# Fitting a minibinder to an EthD domain

How does a small helical protein hold on to a surface that is part oily and part charged? At this site on an EthD domain-containing protein from Boletales, methionines and aromatic rings lie among lysines, arginines and a glycine-rich loop. A binder has to cover the nonpolar parts without stranding polar groups away from water.

The target sequence: MSLRTDRVRITGSFKRKEGVSKEDFDNFWLNEHPKLFNSLDVVKKNILKYEQAHANEVVSKTLVDSGLNVAPFDAMAVFEASTFEALMEVFKSDEYRKTVGAESIKYFERGGQMFAANFATITDN

The starting binder, a 63-residue minibinder: MTEEEKKELKKAGMTIGLAYLAVQFSPKVSDKAAEKIMKQQIEHEGSDVELARIIQQILKDDQ

Modelled complex:
Amino acid sequence: MSLRTDRVRITGSFKRKEGVSKEDFDNFWLNEHPKLFNSLDVVKKNILKYEQAHANEVVSKTLVDSGLNVAPFDAMAVFEASTFEALMEVFKSDEYRKTVGAESIKYFERGGQMFAANFATITDN
Amino acid sequence: MTEEEKKELKKAGMTIGLAYLAVQFSPKVSDKAAEKIMKQQIEHEGSDVELARIIQQILKDDQ
């Protein structure tokens, strides 16, 4: 078994802006953001996978109360494209920045972390 | 378009894309610089080469 080399995967983890409720953030990110994101020709052309992880407050509290170090993010986004350059074509595009980018800054706090990875799926039930 | 112009456009595109990510994720970009870059990336109406130069100047002034 080997790591995939036909795709790049980049993950970004971040918090919602102060003053934005979790309900409003989750609704925007799940229901509005993907409409904008998927409407763009550069996204349709270049993005092979886009996944959202929304923080589970109940499970996170259990883990924290158990003494575990839980990352304090509201959101984790996963993007896959065939190459890093193909992914950058999305973020550099005027249409992305003026639609997705402009709306997202109203909800996402600056900060967070990125992780760039090669992946292998070991088990998929 | 010449090969040199193609290279310049590719370089500008990478600069713009990385700057977009840096506004969100970079601890090295001040809040002031991030606000300037974000405004330019949303409002800019000129070429990508010009936008990349503006972003590079903002980052240079931030140092």
């Amino acid at each position: 078994m080997s790591l995939r080399t036909d795709r790049v995967r980049i993950t970004g983890s971040f918090k919602r802006k102060e003053g934005v409720s979790k309900e409003d953030f989750d609704n925007f990110w799940l229901n509005e953001h993907p409409k904008l994101f998927n409407s763009l020709d550069v996204v349709k052309k270049n993005i092979l996978k886009y996944e959202q992880a929304h923080a589970n407050e109940v499970v996170s509290k259990t883990l924290v109360d158990s003494g575990l170090n839980v990352a304090p993010f509201d959101a984790m986004a996963v993007f896959e494209a065939s190459t890093f350059e193909a992914l950058m074509e999305v973020f550099k595009s005027d249409e992305y920045r003026k639609t997705v980018g402009a709306e997202s800054i109203k909800y996402f706090e600056r900060g967070g972390q990125m992780f760039a990875a090669n992946f292998a799926t070991i088990t998929d039930n | 378009m010449t090969e040199e112009e193609k290279k310049e456009l590719k370089k500008a595109g990478m600069t713009i894309g990385l700057a977009y990510l840096a506004v969100q994720f970079s601890p090295k970009v001040s809040d002031k610089a991030a606000e300037k870059i974000m405004k330019q990336q949303i409002e800019h109406e000129g070429s990508d080469v010009e936008l990349a130069r503006i972003i590079q100047q903002i980052l240079k002034d931030d140092q």

All structures and rankings here are computer predictions, with nothing measured at the bench. Each design mutates the working design, meaning the best one so far, and is compared with it.

## Helix 1 and the target's loop

Q24W, in the binder's first helix, scores above the starting design. The glutamine hydrogen-bonds to the backbone of target E109 and G111. Tryptophan gives up those side-chain bonds but spreads against target F14, S104, I105, F108, E109 and R110, while its backbone keeps a bond to G111 and adds one to G112. Binder M38 also reaches target G101. The broad ring probably fills space that glutamine leaves open, and W24 joins the working design.

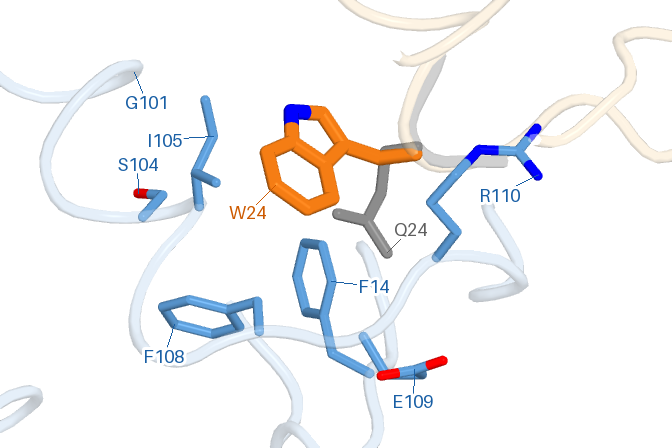
Q24W near target F14, I105, F108 and R110, with the old side chain in gray, the new one in orange and target residues in blue. Here and below, any dashes link polar atoms that lie close in one sampled model; some don't hold up in repeat predictions, and the text doesn't count them.

## The side facing K92

G13Q also ranks higher and is carried forward. Both glycine and glutamine only graze target K92. Nearby, binder M14 shifts from target M88 to K92, and binder M38 loses G101. These contacts don't explain the gain, though replacing a flexible glycine may steady helix 1.

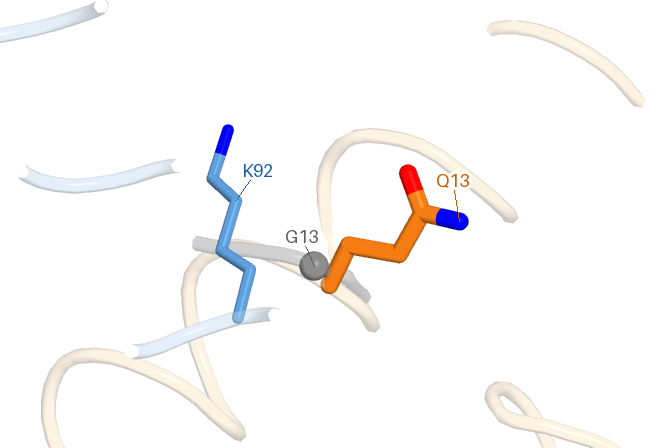
G13Q beside target K92.

One position along, M14I scores below the working design. Methionine lies against target K92, whereas isoleucine hardly reaches it. Isoleucine is shorter and branches close to the backbone, so it may fit this stretch of helix less comfortably. M14 stays.

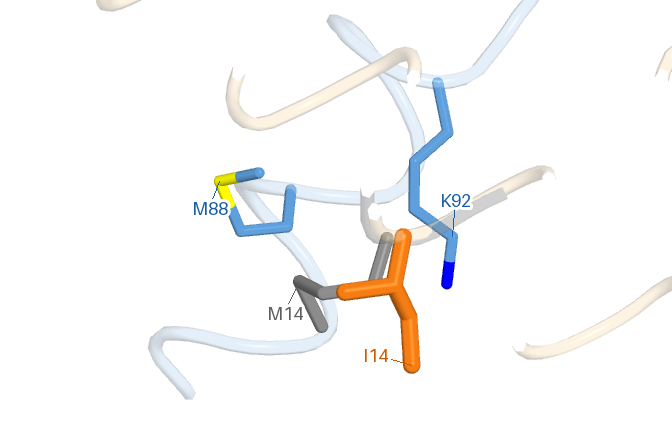
M14I with target M88 and K92.

## The strands and the helical face

Together, F25Y and S26H rank far lower. At the end of helix 1, Y25 retains phenylalanine's contacts with target G12, F14, G112, Q113 and M114, and adds a hydrogen bond to the backbone of target S13. H26, in the following loop, makes a backbone bond to target R110, which serine only brushes. Binder M14 loses K92. Burying a hydroxyl may cost more than the new bond repays, but the two mutations can't be separated here.

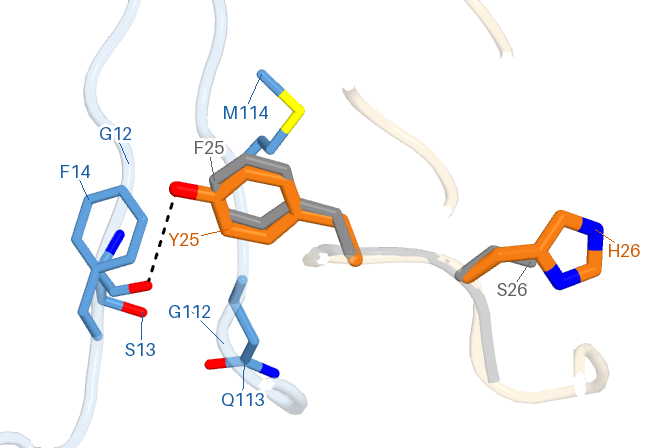
F25Y and S26H, with target G12, S13, F14 and M114.

Y20I falls far below the working design. The tyrosine on helix 1 spans target F91, Y96, R97 and G101, and isoleucine retains only R97. Binder M14 and I16 also lose their packing, while binder Q41 gains a backbone bond to R97. Being nonpolar is apparently not enough at this position, which seems to need the reach and flat face of a ring.

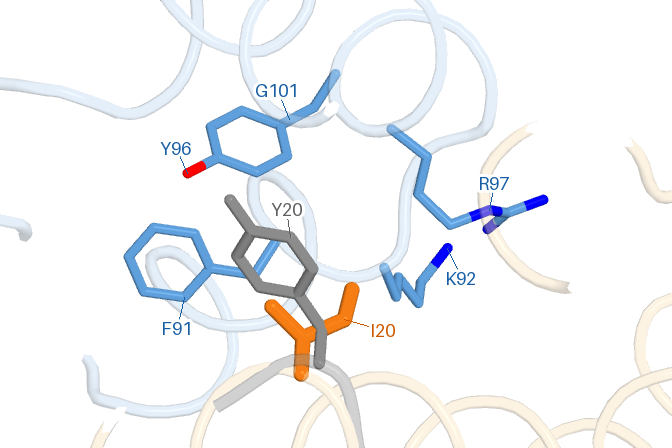
Y20I among target F91, Y96, R97 and G101.

Over on helix 3, L51Y ranks lower. Leucine sits at the edge of contact with target R97, and tyrosine settles against it. The added contact doesn't account for the drop; perhaps the larger ring disturbs the packing of the binder's own helices.

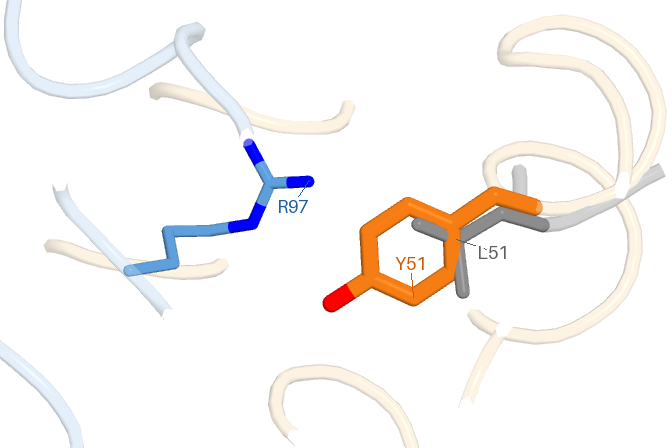
L51Y next to target R97.

Back on helix 1, L21A scores far below the working design. Leucine nestles among target M88, F91 and M114, a wholly nonpolar group. With alanine, the prediction no longer places the binder with confidence, so its contacts can't be read. A lone methyl group would presumably leave a cavity.

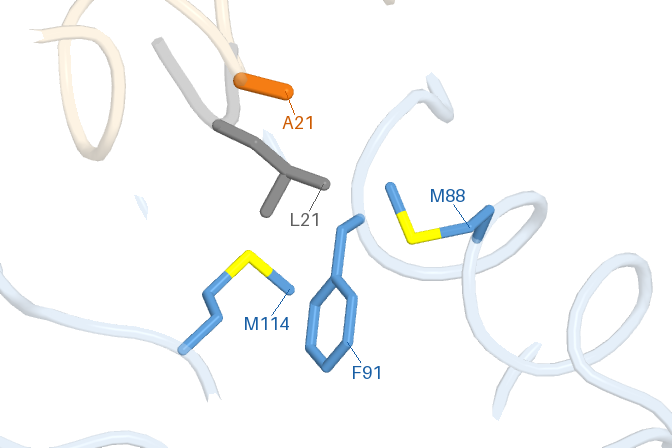
L21A with target M88, F91 and M114.

L21R likewise ranks far lower, again without a reliable binding pose. Arginine has ample length, but it would bring a charge among methionines and a phenylalanine that cannot neutralize it. Read together, the two substitutions suggest that position 21 needs both bulk and nonpolar character.

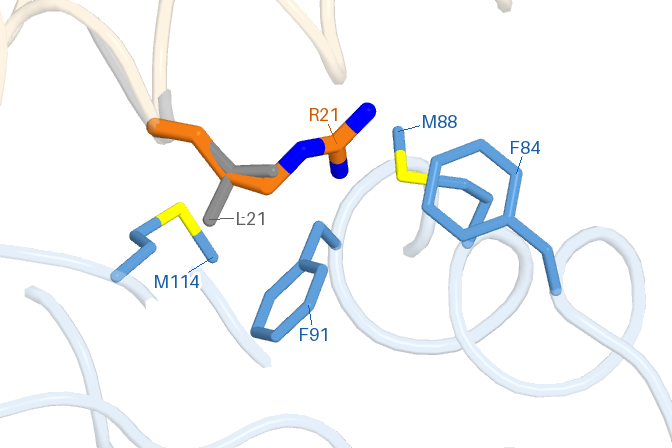
L21R laid onto the earlier design's pose, with target F84, M88, F91 and M114.

With I16S, the design lands far below the working one. Isoleucine on helix 1 rests against target R97, while serine only skims R97 and K92. Binder M14 moves from K92 to M88, and binder H44 loses its backbone bond to target K98. Arginine has a hydrocarbon stem beneath its charged tip, and serine is probably too small and polar to cover it.

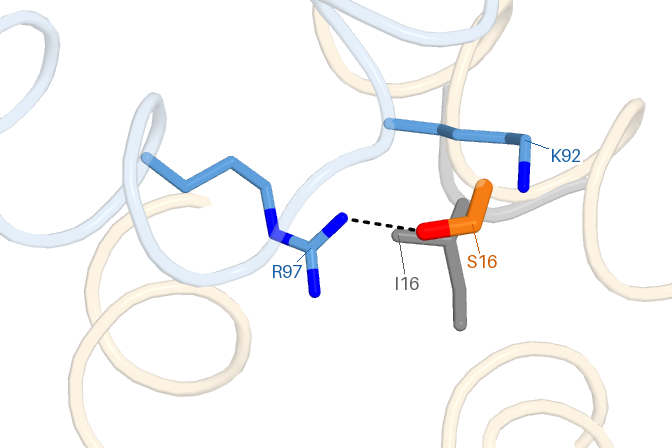
I16S near target K92 and R97.

F25L combined with D31G ranks far lower, and no dependable pose emerges. The pair removes both the ring lying on the target's strands and the helix 2 aspartate that forms a salt bridge with target R110. Either loss could matter, as could a glycine loosening the helix, and this design can't tell them apart.

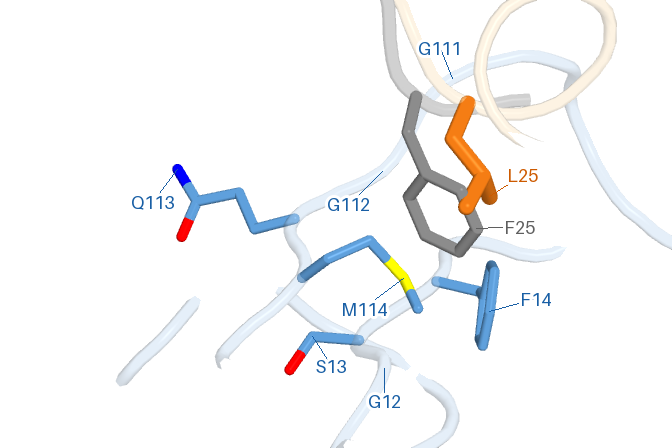
F25L with target G12, F14, G112 and M114.

## Around M88 and R97

L18F with Q41L scores above the working design, and both mutations are kept. On helix 1, leucine contacts target M88, and phenylalanine extends that packing to F84. On helix 2, leucine takes over glutamine's place against target R97, where it may better suit the arginine's stem. Both are plausible nonpolar gains, but arriving together, neither can claim the credit.

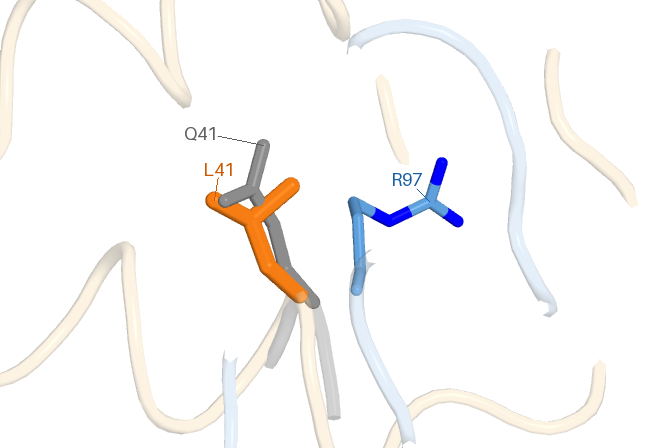
Q41L beside target R97.

G17A ranks lower than this new working design. Glycine on helix 1 lies just within reach of target M88, F91 and K92, and alanine presses on F91 and K92. Alanine usually favors a helix, but here the two proteins come so close that even a methyl group may hold them apart.

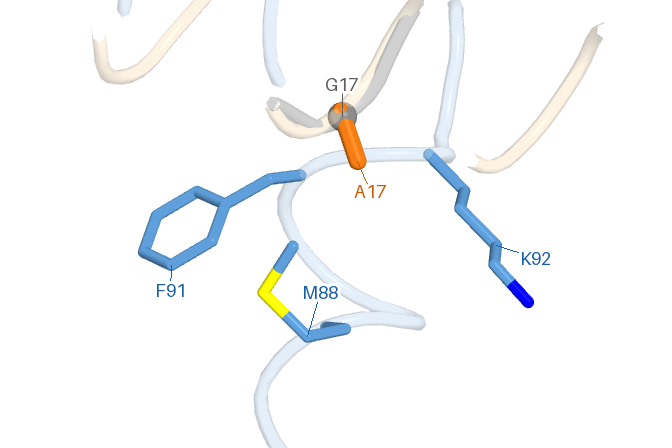
G17A facing target M88, F91 and K92.

## Around the rim

K11E scores about level with the working design and is not adopted. Neither side chain at this helix 1 position makes lasting contact with the target, which probably explains why reversing the charge matters little. Binder M14 loses K92 here too, so that contact alone seems a poor guide to ranking.

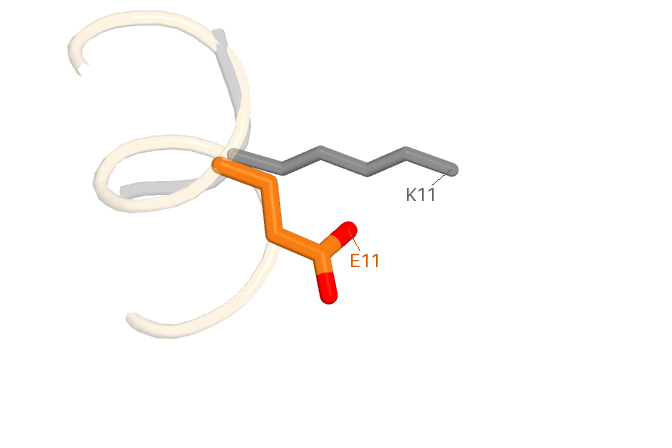
K11E, with no target residue close enough to draw.

H44F leaves the ranking essentially unchanged, and histidine stays. This residue, in the loop after helix 2, bonds to target K98 through its backbone. Phenylalanine does the same, as expected for an interaction that doesn't use the side chain.

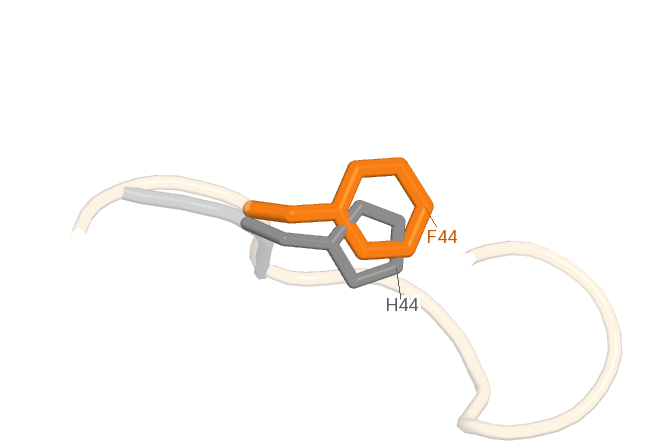
H44F, with no target residue near enough to be shown.

F18R ranks about the same and is not kept. The phenylalanine's packing on target F84 and M88 dwindles to a light touch on M88. That ring therefore looks dispensable, and position 18 is probably exposed enough for a charge to reach water, unlike position 21.

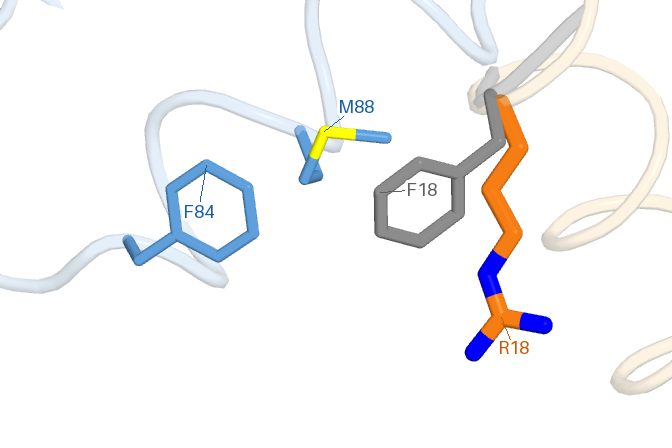
F18R with target F84 and M88.

## The strand surface and helix 2

On its own, F25L scores far below the working design. Phenylalanine covers target G12, F14, G112, Q113 and M114, but with leucine the binder's placement becomes uncertain. Glycines leave a flat, open surface that a ring probably covers better than a branched chain. This mutation is enough to explain the earlier drop with D31G, whose own effect remains unknown.

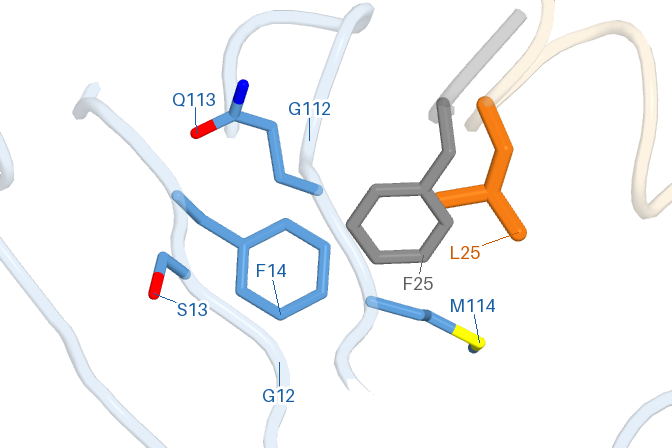
F25L against target G12, F14, G112, Q113 and M114.

K32E, on helix 2, makes no clear difference to the ranking, so lysine remains. Although it neighbors the binder's salt-bridging D31, position 32 has no steady contact with the target as either residue. Its charge appears to matter little.

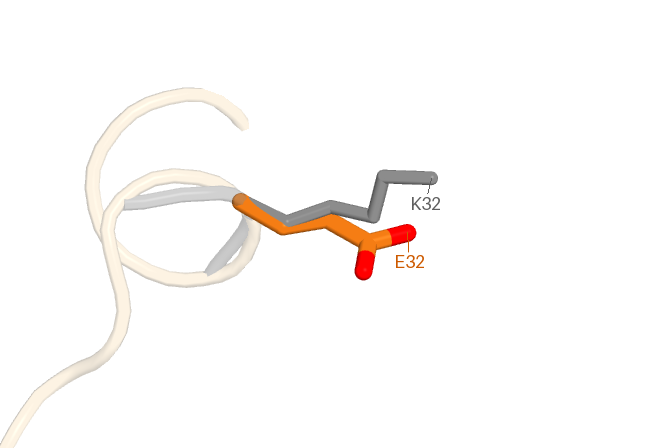
K32E, with no target residue within drawing range.

## The middle of helix 1

Pairing G17A with F18L gives a design that ranks lower. A17 pushes against target M88, F91 and K92, while L18 loses steady contact altogether. Binder Q13 gains a hydrogen bond to K92, binder M14 shifts from K92 to M88, and W24 loses target F14 and R110. Since G17A also scores lower alone, crowding at position 17 is the likelier cause.

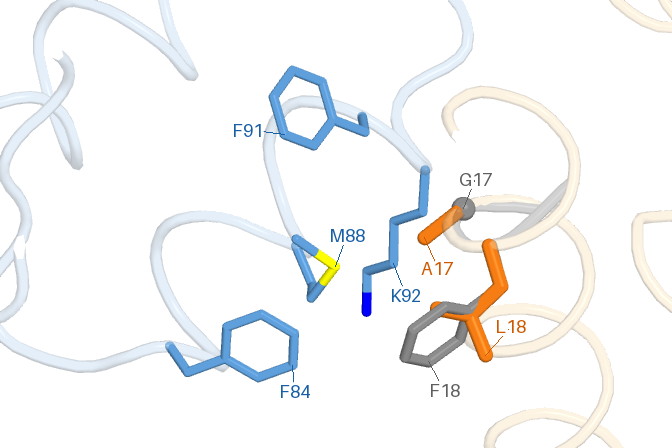
G17A and F18L, with target F84, M88, F91 and K92.

K6E with F18L scores about the same as the working design, and neither is retained. Position 6 makes no stable target contact before or after. L18 holds target M88 but gives up F84, and W24 loses R110. Along with F18R, this hints that Q41L supplied the earlier paired gain, although Q41L is never tested alone.

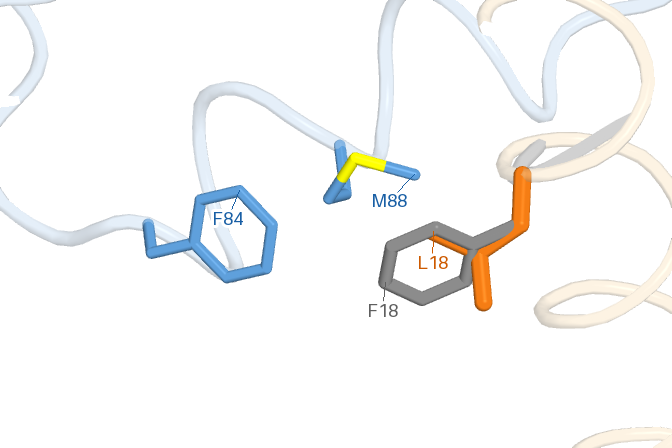
F18L near target F84 and M88.

## The whole interface

The best design carries G13Q, L18F, Q24W and Q41L. It ranks far higher than the start, and its interface is predicted with confidence.

Its sequence: MTEEEKKELKKAQMTIGFAYLAVWFSPKVSDKAAEKIMKQLIEHEGSDVELARIIQQILKDDQ

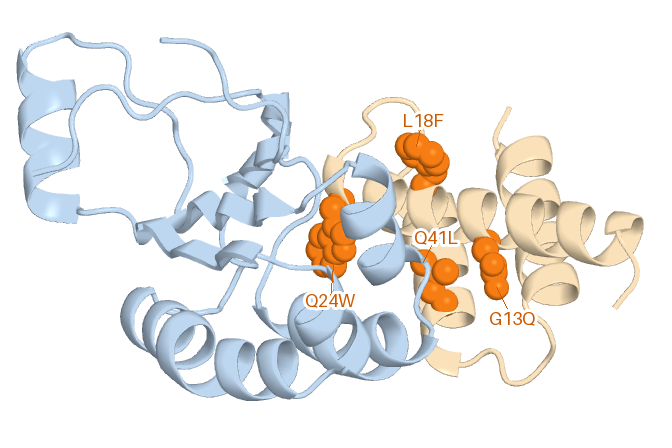
The final complex, with the target in pale blue, the binder in pale orange and the side chains that differ from the start as orange spheres.

The predictions favor a binder anchored by large, mostly nonpolar side chains on helix 1. They call for tyrosine at 20 against target F91 and Y96, leucine at 21 among M88, F91 and M114, tryptophan at 24 beside I105 and F108, and phenylalanine at 25 across the strands. Isoleucine at 16, and possibly leucine at 41, suit the stem of target R97. Glutamine is preferred to glycine at 13, and methionine to isoleucine at 14. Backbone bonds to the target's loop and the salt bridge from binder D31 to R110 complete the modelled interface, though their separate worth is untested.

The changes to avoid are shrinking the side chains at 16, 20, 21 or 25, putting a charge at 21, and adding bulk at 17 or 51, where extra contact comes with a lower rank. Binder positions 11, 18, 32 and 44, and probably 6, tolerate the substitutions tried, with little change in predicted binding.